Researcher: This site on a DUF1905 domain-containing protein from Bacillota mixes positively charged arginines, hydrophobic side chains and glycine-rich loops. An antibody Fv has to accommodate charge, nonpolar surface and exposed backbone together.

The target is: MNQHPYTFTSTITAATIGKGGAYVVFPYDIRTEFQQGRVKVHAIFDEKISYDGSIVNMGLTNPDGSICYILGVRKDIRTQLNKTIGDVVTVTVTQR

The starting Fv is: VH: EVQLVESGGGLVQPGGSLRLSCAASGFTFSTYQMHWVRQAPGKGLEWVGWIEPGNGFTDYADSVKGRFTISADTSKNTAYLQMNSLRAEDTAVYYCARQGFGFAYWGQGTLVTVSS VL: DIQMTQSPSSLSASVGDRVTITCRASQDIDDALAWYQQKPGKAPKLLIYSADELVSGVPSRFSGSGSGTDFTLTISSLQPEDFATYYCQQYYDELYTFGQGTKVEIK

Predicted starting complex, target first:
């Protein structure tokens, strides 16, 4: 288990195949960082709103062709943040 | 257009082996997890395993671990399911599916019958 | 393994009925739950992901709800094309477990 906290900024982005889903990009390769293809995390958004979720591969590709890993940002979390699609958020994640 | 086409199904005796193929087109094959899902006649869906073709990582359901192996050839955009030590309970239609937000794309399936 | 239990295993209903199918996970899976429709001889069709996110092109009479361990698929006014078998699936872990299915038949 990798106990290292990862802090990054990311833009809240709409999910591609549905209505109302959203995510942020996790800017690291979870295969390298955690030796896993899905990582259960505790996330803190804007240093104040916490959420337990998972970093996953949902078939998105980074500009360099590598796998783009994402963390879902639920509607209730977006509401607590007072943020929406297109807004930037600071995210800190730790493996759980 | 995304297409997934399974092939290689047939009749095989218990203890035998069979390799299934899933030919993929219409997307960047190396970045999507490819899944195998099976359905015994008259029964529900059972997840079998997945592969990430670009890095070769896999995982399997306990029911097939040690007997089945998933592989991929990114130059042919094809995933494979090698089934060894087949049992009667492995009789099923085998689907391949592409990971995304849920499994939105499925092949039409290929039938495997394990019978004496 | 996370086990998914659907109920009922089958039901009979008339066109226009409200139909409710439940799915229970053996542990908390957050909202990592999908619903599928399958007709005989066909591959499953994804209806809902993330418990309540309707896939584009799926009729609005379908809806999903729930989080944690208890999830519901609702068809608000059953149509003739909705007679099928429905499956839930968790994707909270790397093992992608399906429920046993619920067959919806015409009465």
């Amino acid at each position: 288990m990798n106990q290292h906290p990862y802090t990054f900024t990311s833009t809240i982005t709409a999910a591609t195949i549905g209505k109302g889903g959203a995510y942020v990009v996790f800017p690291y390769d979870i295969r390298t960082e955690f030796q896993q293809g899905r990582v259960k995390v505790h996330a803190i958004f804007d240093e104040k709103i916490s959420y337990d979720g998972s970093i996953v591969n949902m078939g998105l590709t980074n500009p360099d062709g590598s796998i783009c890993y994402i963390l879902g940002v639920r509607k209730d979390i977006r509401t607590q943040l007072n943020k929406t699609i297109g807004d930037v958020v600071t995210v800190t994640v730790t493996q759980r | 257009e995304v297409q997934l086409v399974e092939s290689g199904g047939g009749l095989v005796q218990p203890g035998g082996s069979l390799r299934l193929s899933c030919a993929a087109s219409g997307f960047t094959f190396s970045t999507y997890q490819m899944h195998w899902v099976r359905q015994a006649p008259g029964k529900g869906l059972e997840w079998v395993g997945w592969i990430e073709p670009g890095n070769g990582f896999t995982d399997y359901a306990d029911s097939v671990k040690g007997r089945f192996t998933i592989s991929a050839d990114t130059s042919k955009n094809t995933a494979y399911l090698q089934m060894n030590s087949l049992r009667a309970e492995d009789t099923a239609v085998y689907y391949c599916a592409r990971q995304g937000f849920g499994f939105a794309y499925w092949g039409q399936g290929t039938l495997v019958t394990v019978s004496s | 393994d996370i086990q998914m239990t659907q109920s009922p295993s089958s039901l009979s209903a008339s066109v226009g009925d409200r139909v409710t199918i439940t799915c229970r996970a053996s542990q908390d899976i957050d909202d990592a739950l999908a619903w599928y429709q399958q007709k005989p001889g066909k591959a499953p069709k994804l209806l809902i992901y993330s418990a309540d996110e309707l896939v584009s092109g799926v009729p609005s009479r379908f809806s999903g709800s729930g989080s944690g361990t208890d999830f519901t698929l609702t068809i608000s006014s059953l149509q003739p094309e909705d007679f099928a078998t429905y499956y839930c699936q968790q994707y909270y872990d790397e093992l992608y477990t399906f429920g046993q299915g619920t067959k919806v038949e015409i009465k």

Modeller: Every structure and binding effect discussed here is a computed prediction, not a measurement. Numbering runs sequentially along each chain.

Researcher: Light-chain framework residue Y49 rests against target I17 and G18. Might Y to G at position 49 be expected to bind more poorly?

Modeller: Yes, poorer binding is expected, so the starting design remains the baseline. The mutant cannot be placed reliably on the target. Losing the ring plausibly removes support for that target loop.

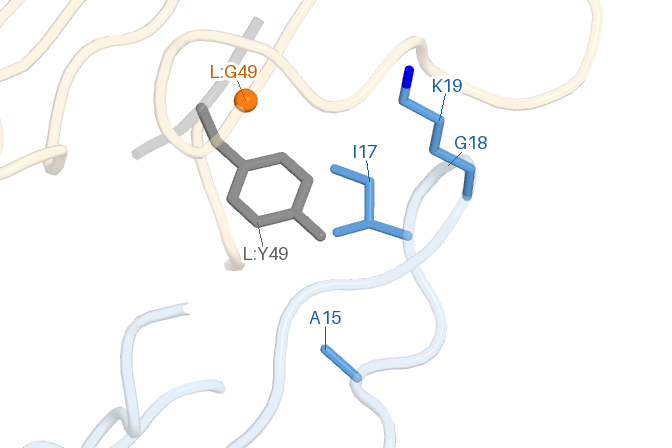
Light-chain Y to G at position 49 near target I17 and G18, with the old side chain gray, the new residue orange and the target blue. In every panel, a dashed line is a polar contact in that particular model; the discussion ignores those that don't recur across predictions.

Researcher: Heavy-chain S30 in CDR-H1 has no steady contact, while F101 in CDR-H3 nestles among target A15, I17, Y23, M58 and I70. Gain, loss or no change from S to R at position 30 with F to W at position 101?

Modeller: A predicted gain, and both enter the baseline. R30 hydrogen-bonds to the backbone of target G65. W101 covers much the same patch, trading I17 for G72. The larger ring may fill this hydrophobic surface better, but neither mutation can be credited alone.

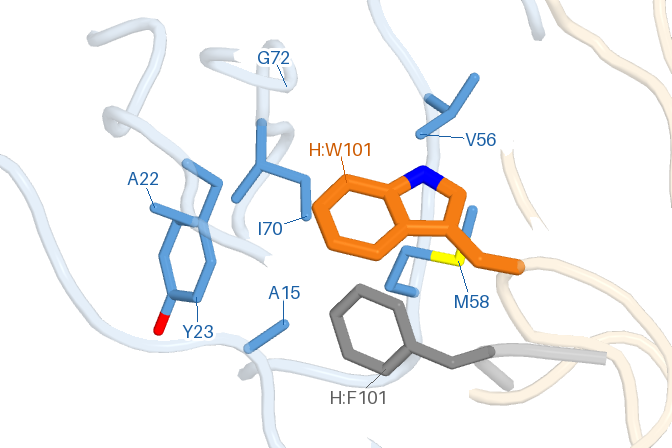
Heavy-chain F to W at position 101, with target A15, Y23, M58, I70 and G72.

Researcher: Heavy-chain A104 in CDR-H3 grazes target I17, and light-chain D30 in CDR-L1 forms a salt bridge with target R96. Does A to L at position 104 with D to G at position 30 disrupt association?

Modeller: Yes, modelled association suffers, and the baseline stays. L104 now leans on I17, but G30 has no lasting contact. The lost charge pair may outweigh the added packing, though the two effects are not separated.

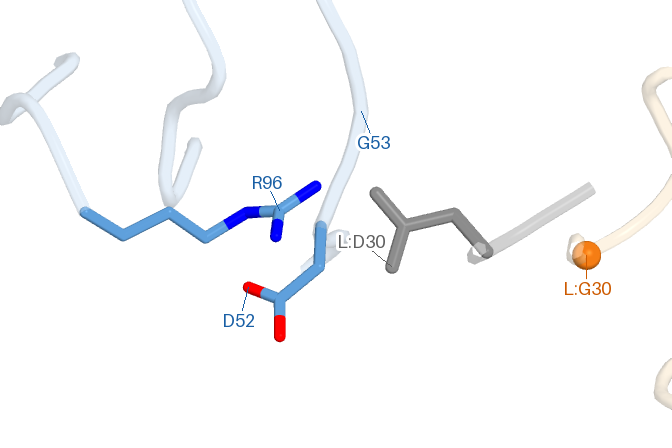
Light-chain D to G at position 30, with target D52, G53 and R96.

Researcher: Light-chain D52 in CDR-L2 makes a salt bridge with target R74. Is D to E at position 52 likely to make the antibody stickier?

Modeller: No, it is predicted to be less sticky, so D52 stays. The bridge survives, but hydrogen bonds from light-chain S50 to R74 and light-chain D31 to target Y51 disappear. The extra methylene may unsettle this polar network.

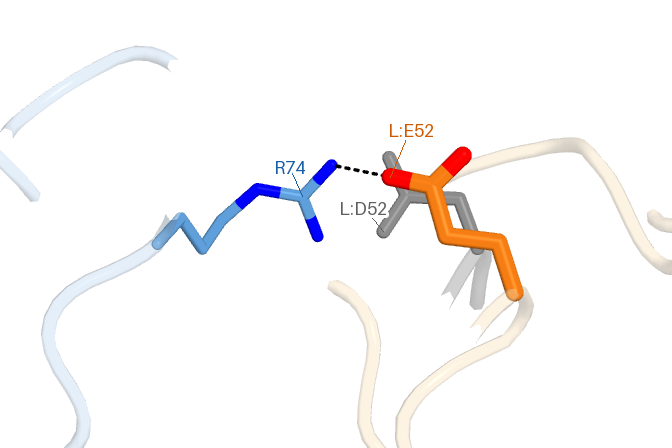
Light-chain D to E at position 52, with target R74.

Researcher: Light-chain Y91 in CDR-L3 hydrogen-bonds through its backbone to target R38. Does Y to L at position 91 weaken or strengthen the grip?

Modeller: It strengthens the predicted grip, and L91 joins the baseline. The backbone bond persists, while light-chain Y92 loses a hydrogen bond to target R96. These contacts do not explain the gain.

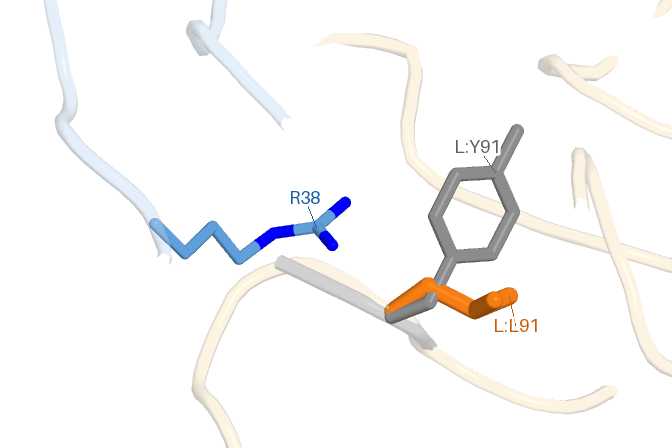
Light-chain Y to L at position 91, with target R38.

Researcher: Heavy-chain Y32 in CDR-H1 lies against target M58 and G59. Heavy-chain E52 in CDR-H2 salt-bridges target R31, hydrogen-bonds to N57 and touches I67. Might Y to N at position 32 with E to I at position 52 bind more poorly?

Modeller: Yes, far poorer binding is expected, and neither is kept. N32 only brushes target G59 and L60, I52 retains just I67, and the antibody shifts position. Removing both an aromatic surface and a charged anchor probably costs more than the new hydrogen bonds nearby repay.

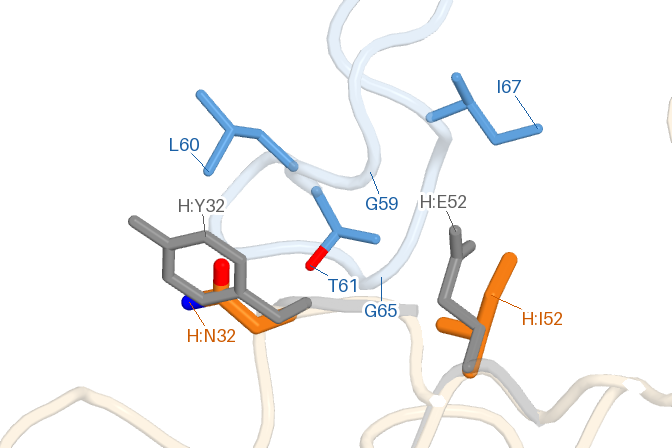
Heavy-chain Y to N at position 32 and E to I at position 52 near target G59, L60 and I67, with the old antibody overlaid on the new pose.

Researcher: The backbone of light-chain S50 in CDR-L2 hydrogen-bonds to target R74. Gain, loss or no change from S to T at position 50?

Modeller: Essentially no change is predicted, so S50 stays. Threonine keeps the same bond, and its extra methyl appears to fit without contributing.

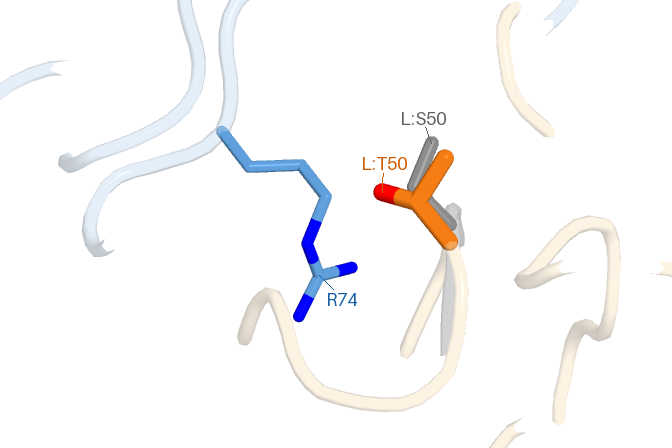
Light-chain S to T at position 50, with target R74.

Researcher: Heavy-chain A104 now has no stable contact. Light-chain Y92 in CDR-L3 packs against target K40 and makes a backbone hydrogen bond to R38. Does A to N at position 104 with Y to P at position 92 disrupt association?

Modeller: Yes, computed association is weaker, and the baseline stands. N104 reaches target I17, but P92 merely skims R38. Proline removes the aromatic ring and restricts the backbone, a plausible cause, although N104 may share the blame.

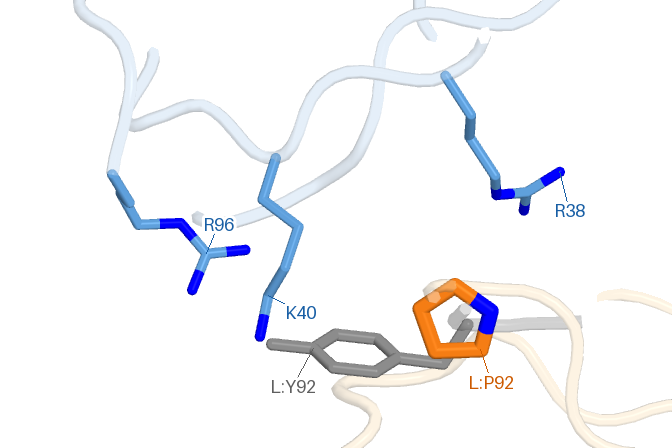
Light-chain Y to P at position 92, with target R38, K40 and R96.

Researcher: Light-chain D31 in CDR-L1 sits against target Y51 and R74, with a hydrogen bond to the first and a salt bridge to the second. Is D to W at position 31 likely to make the antibody stickier?

Modeller: Yes, it is predicted to be stickier, and W31 enters the baseline. It gives up both polar bonds but still packs against both residues. An indole can suit tyrosine rings and arginine's flat charged group, which may compensate.

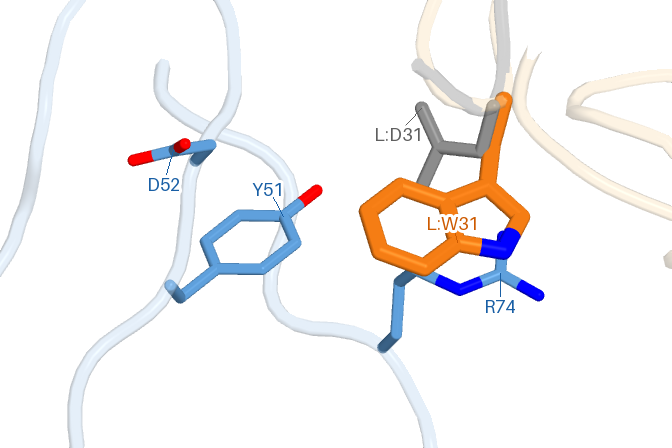
Light-chain D to W at position 31, with target Y51 and R74.

Researcher: Heavy-chain Q99 in CDR-H3 scarcely reaches target R38 and N57. Does Q to Y at position 99 weaken or strengthen the grip?

Modeller: It strengthens the modelled grip and is carried forward. Y99 hydrogen-bonds to R38 and packs against target M58. A ring with a polar tip seems well matched to a spot where charged and hydrophobic residues meet.

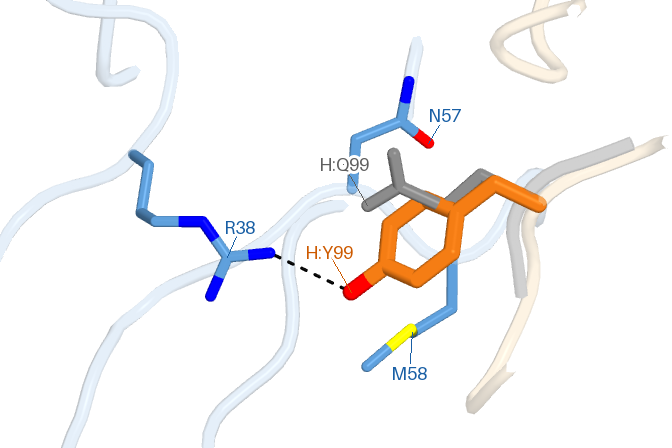
Heavy-chain Q to Y at position 99, with target R38, N57 and M58.

Researcher: Light-chain S56 in CDR-L2 hydrogen-bonds to the backbone of target G18. Might S to A at position 56 bind more poorly?

Modeller: No, predicted binding is similar, and the baseline keeps serine. A56 forms a backbone-to-backbone bond with target I17, while light-chain Y49 loses its bond to I17. This loop apparently accepts either arrangement.

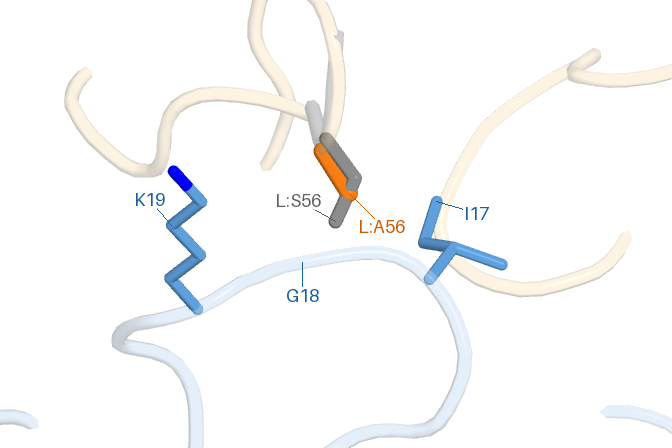
Light-chain S to A at position 56, with target I17, G18 and K19.

Researcher: Heavy-chain F57 in CDR-H2 rests on target R31, and heavy-chain Y99 engages target R38 and M58. Gain, loss or no change from F to G at position 57 with Y to L at position 99?

Modeller: A large predicted loss, so both are dropped. G57 has no steady contact, L99 hardly reaches R38, and heavy-chain T31 and Y32 lose contacts with target G59 and M58, respectively. Removing two rings probably strips away useful packing, though each one's share is unknown.

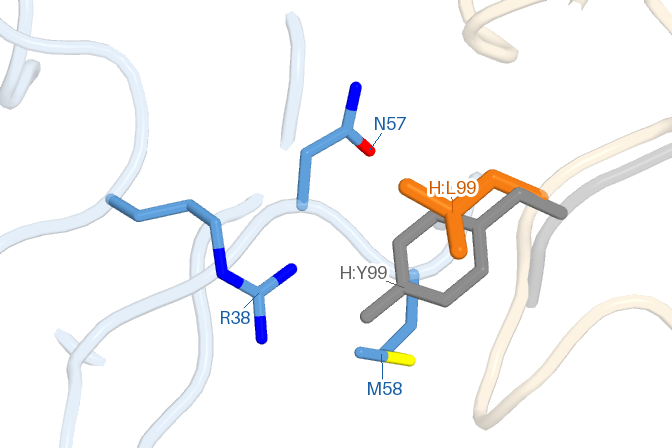
Heavy-chain Y to L at position 99, with target R38, N57 and M58.

Researcher: Light-chain W31 lies against target Y51 and R74. Does reverting W to D at position 31 disrupt association?

Modeller: No, predicted association is about the same, and W31 stays. Aspartate recovers its hydrogen bond to Y51 and salt bridge with R74. Tryptophan's earlier advantage does not show with heavy-chain Y99 present, so it may depend on context.

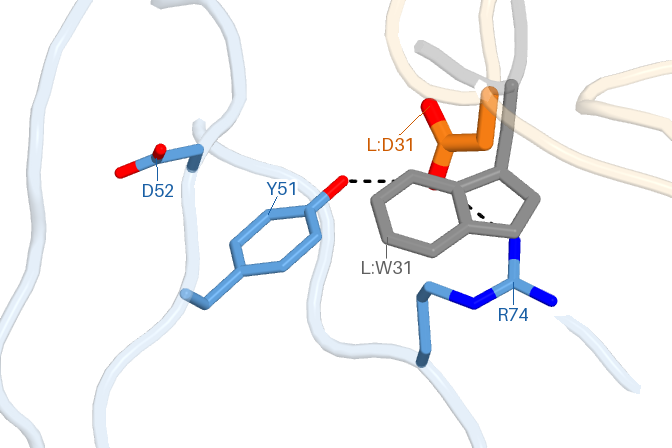
Light-chain W to D at position 31, with target Y51 and R74.

Researcher: Light-chain S50 still holds target R74 through its backbone. Is S to K at position 50 likely to make the antibody stickier?

Modeller: No, it is expected to be far less sticky, so serine remains. K50 loses the bond and only grazes target G72, V73 and R74. Neighbouring light-chain Y49 and E53 lose contacts too. Since threonine is tolerated, lysine's length or its positive charge beside R74 is the likely problem.

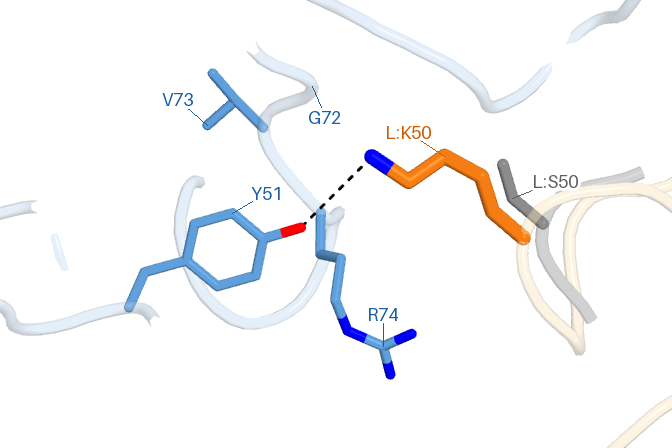
Light-chain S to K at position 50, with target G72, V73 and R74.

Researcher: Heavy-chain T28 in CDR-H1 just brushes target T61, as light-chain L54 in CDR-L2 does target G18 and K19. Does T to Y at position 28 with L to Y at position 54 weaken or strengthen the grip?

Modeller: Neither, the predicted grip is essentially unchanged, and the baseline holds. Y28 settles against T61, Y54 stays marginal, and light-chain E53 and S56 lose contacts with target G20 and G18. Small gains and losses may cancel.

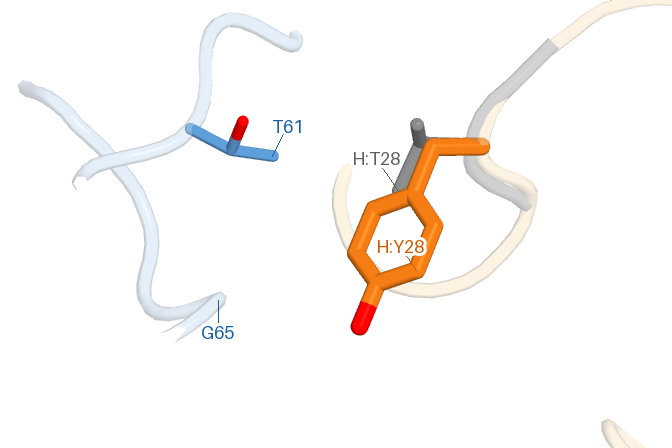
Heavy-chain T to Y at position 28, with target T61 and G65.

Researcher: Which design is best overall?

Modeller: The one combining heavy-chain S to R at position 30, Q to Y at position 99 and F to W at position 101 with light-chain D to W at position 31 and Y to L at position 91. It is predicted to bind far better than the start, with a confidently modelled interface.

Its sequence is: VH: EVQLVESGGGLVQPGGSLRLSCAASGFTFRTYQMHWVRQAPGKGLEWVGWIEPGNGFTDYADSVKGRFTISADTSKNTAYLQMNSLRAEDTAVYYCARYGWGFAYWGQGTLVTVSS VL: DIQMTQSPSSLSASVGDRVTITCRASQDIDWALAWYQQKPGKAPKLLIYSADELVSGVPSRFSGSGSGTDFTLTISSLQPEDFATYYCQQLYDELYTFGQGTKVEIK

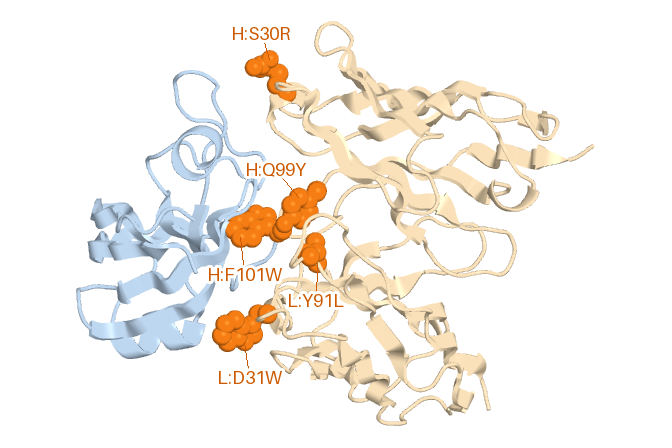
The whole final complex, with the target pale blue, the antibody pale orange and side chains that differ from the start as orange spheres.

Researcher: What does this target want from a binder?

Modeller: The predictions favor aromatic rings around target M58: heavy-chain W101 across the hydrophobic patch, Y99 also bonding to target R38, and Y32 alongside. They favor keeping light-chain Y49 on target I17 and, judging from paired mutations, heavy-chain F57 on target R31 and light-chain Y92 on target K40.

They also favor acidic partners for the arginines. Target R74 prefers aspartate to glutamate at light-chain position 52, with small serine or threonine at position 50 and either tryptophan or aspartate at position 31. Heavy-chain E52 meets target R31 and light-chain D30 meets target R96, though neither is tested alone. Leucine is preferred to tyrosine at light-chain position 91, for unclear reasons.

The predictions argue against putting lysine beside target R74, or trading the contacting rings and acids for residues that cannot make their contacts. Extra bulk at the fringes brings no evident benefit.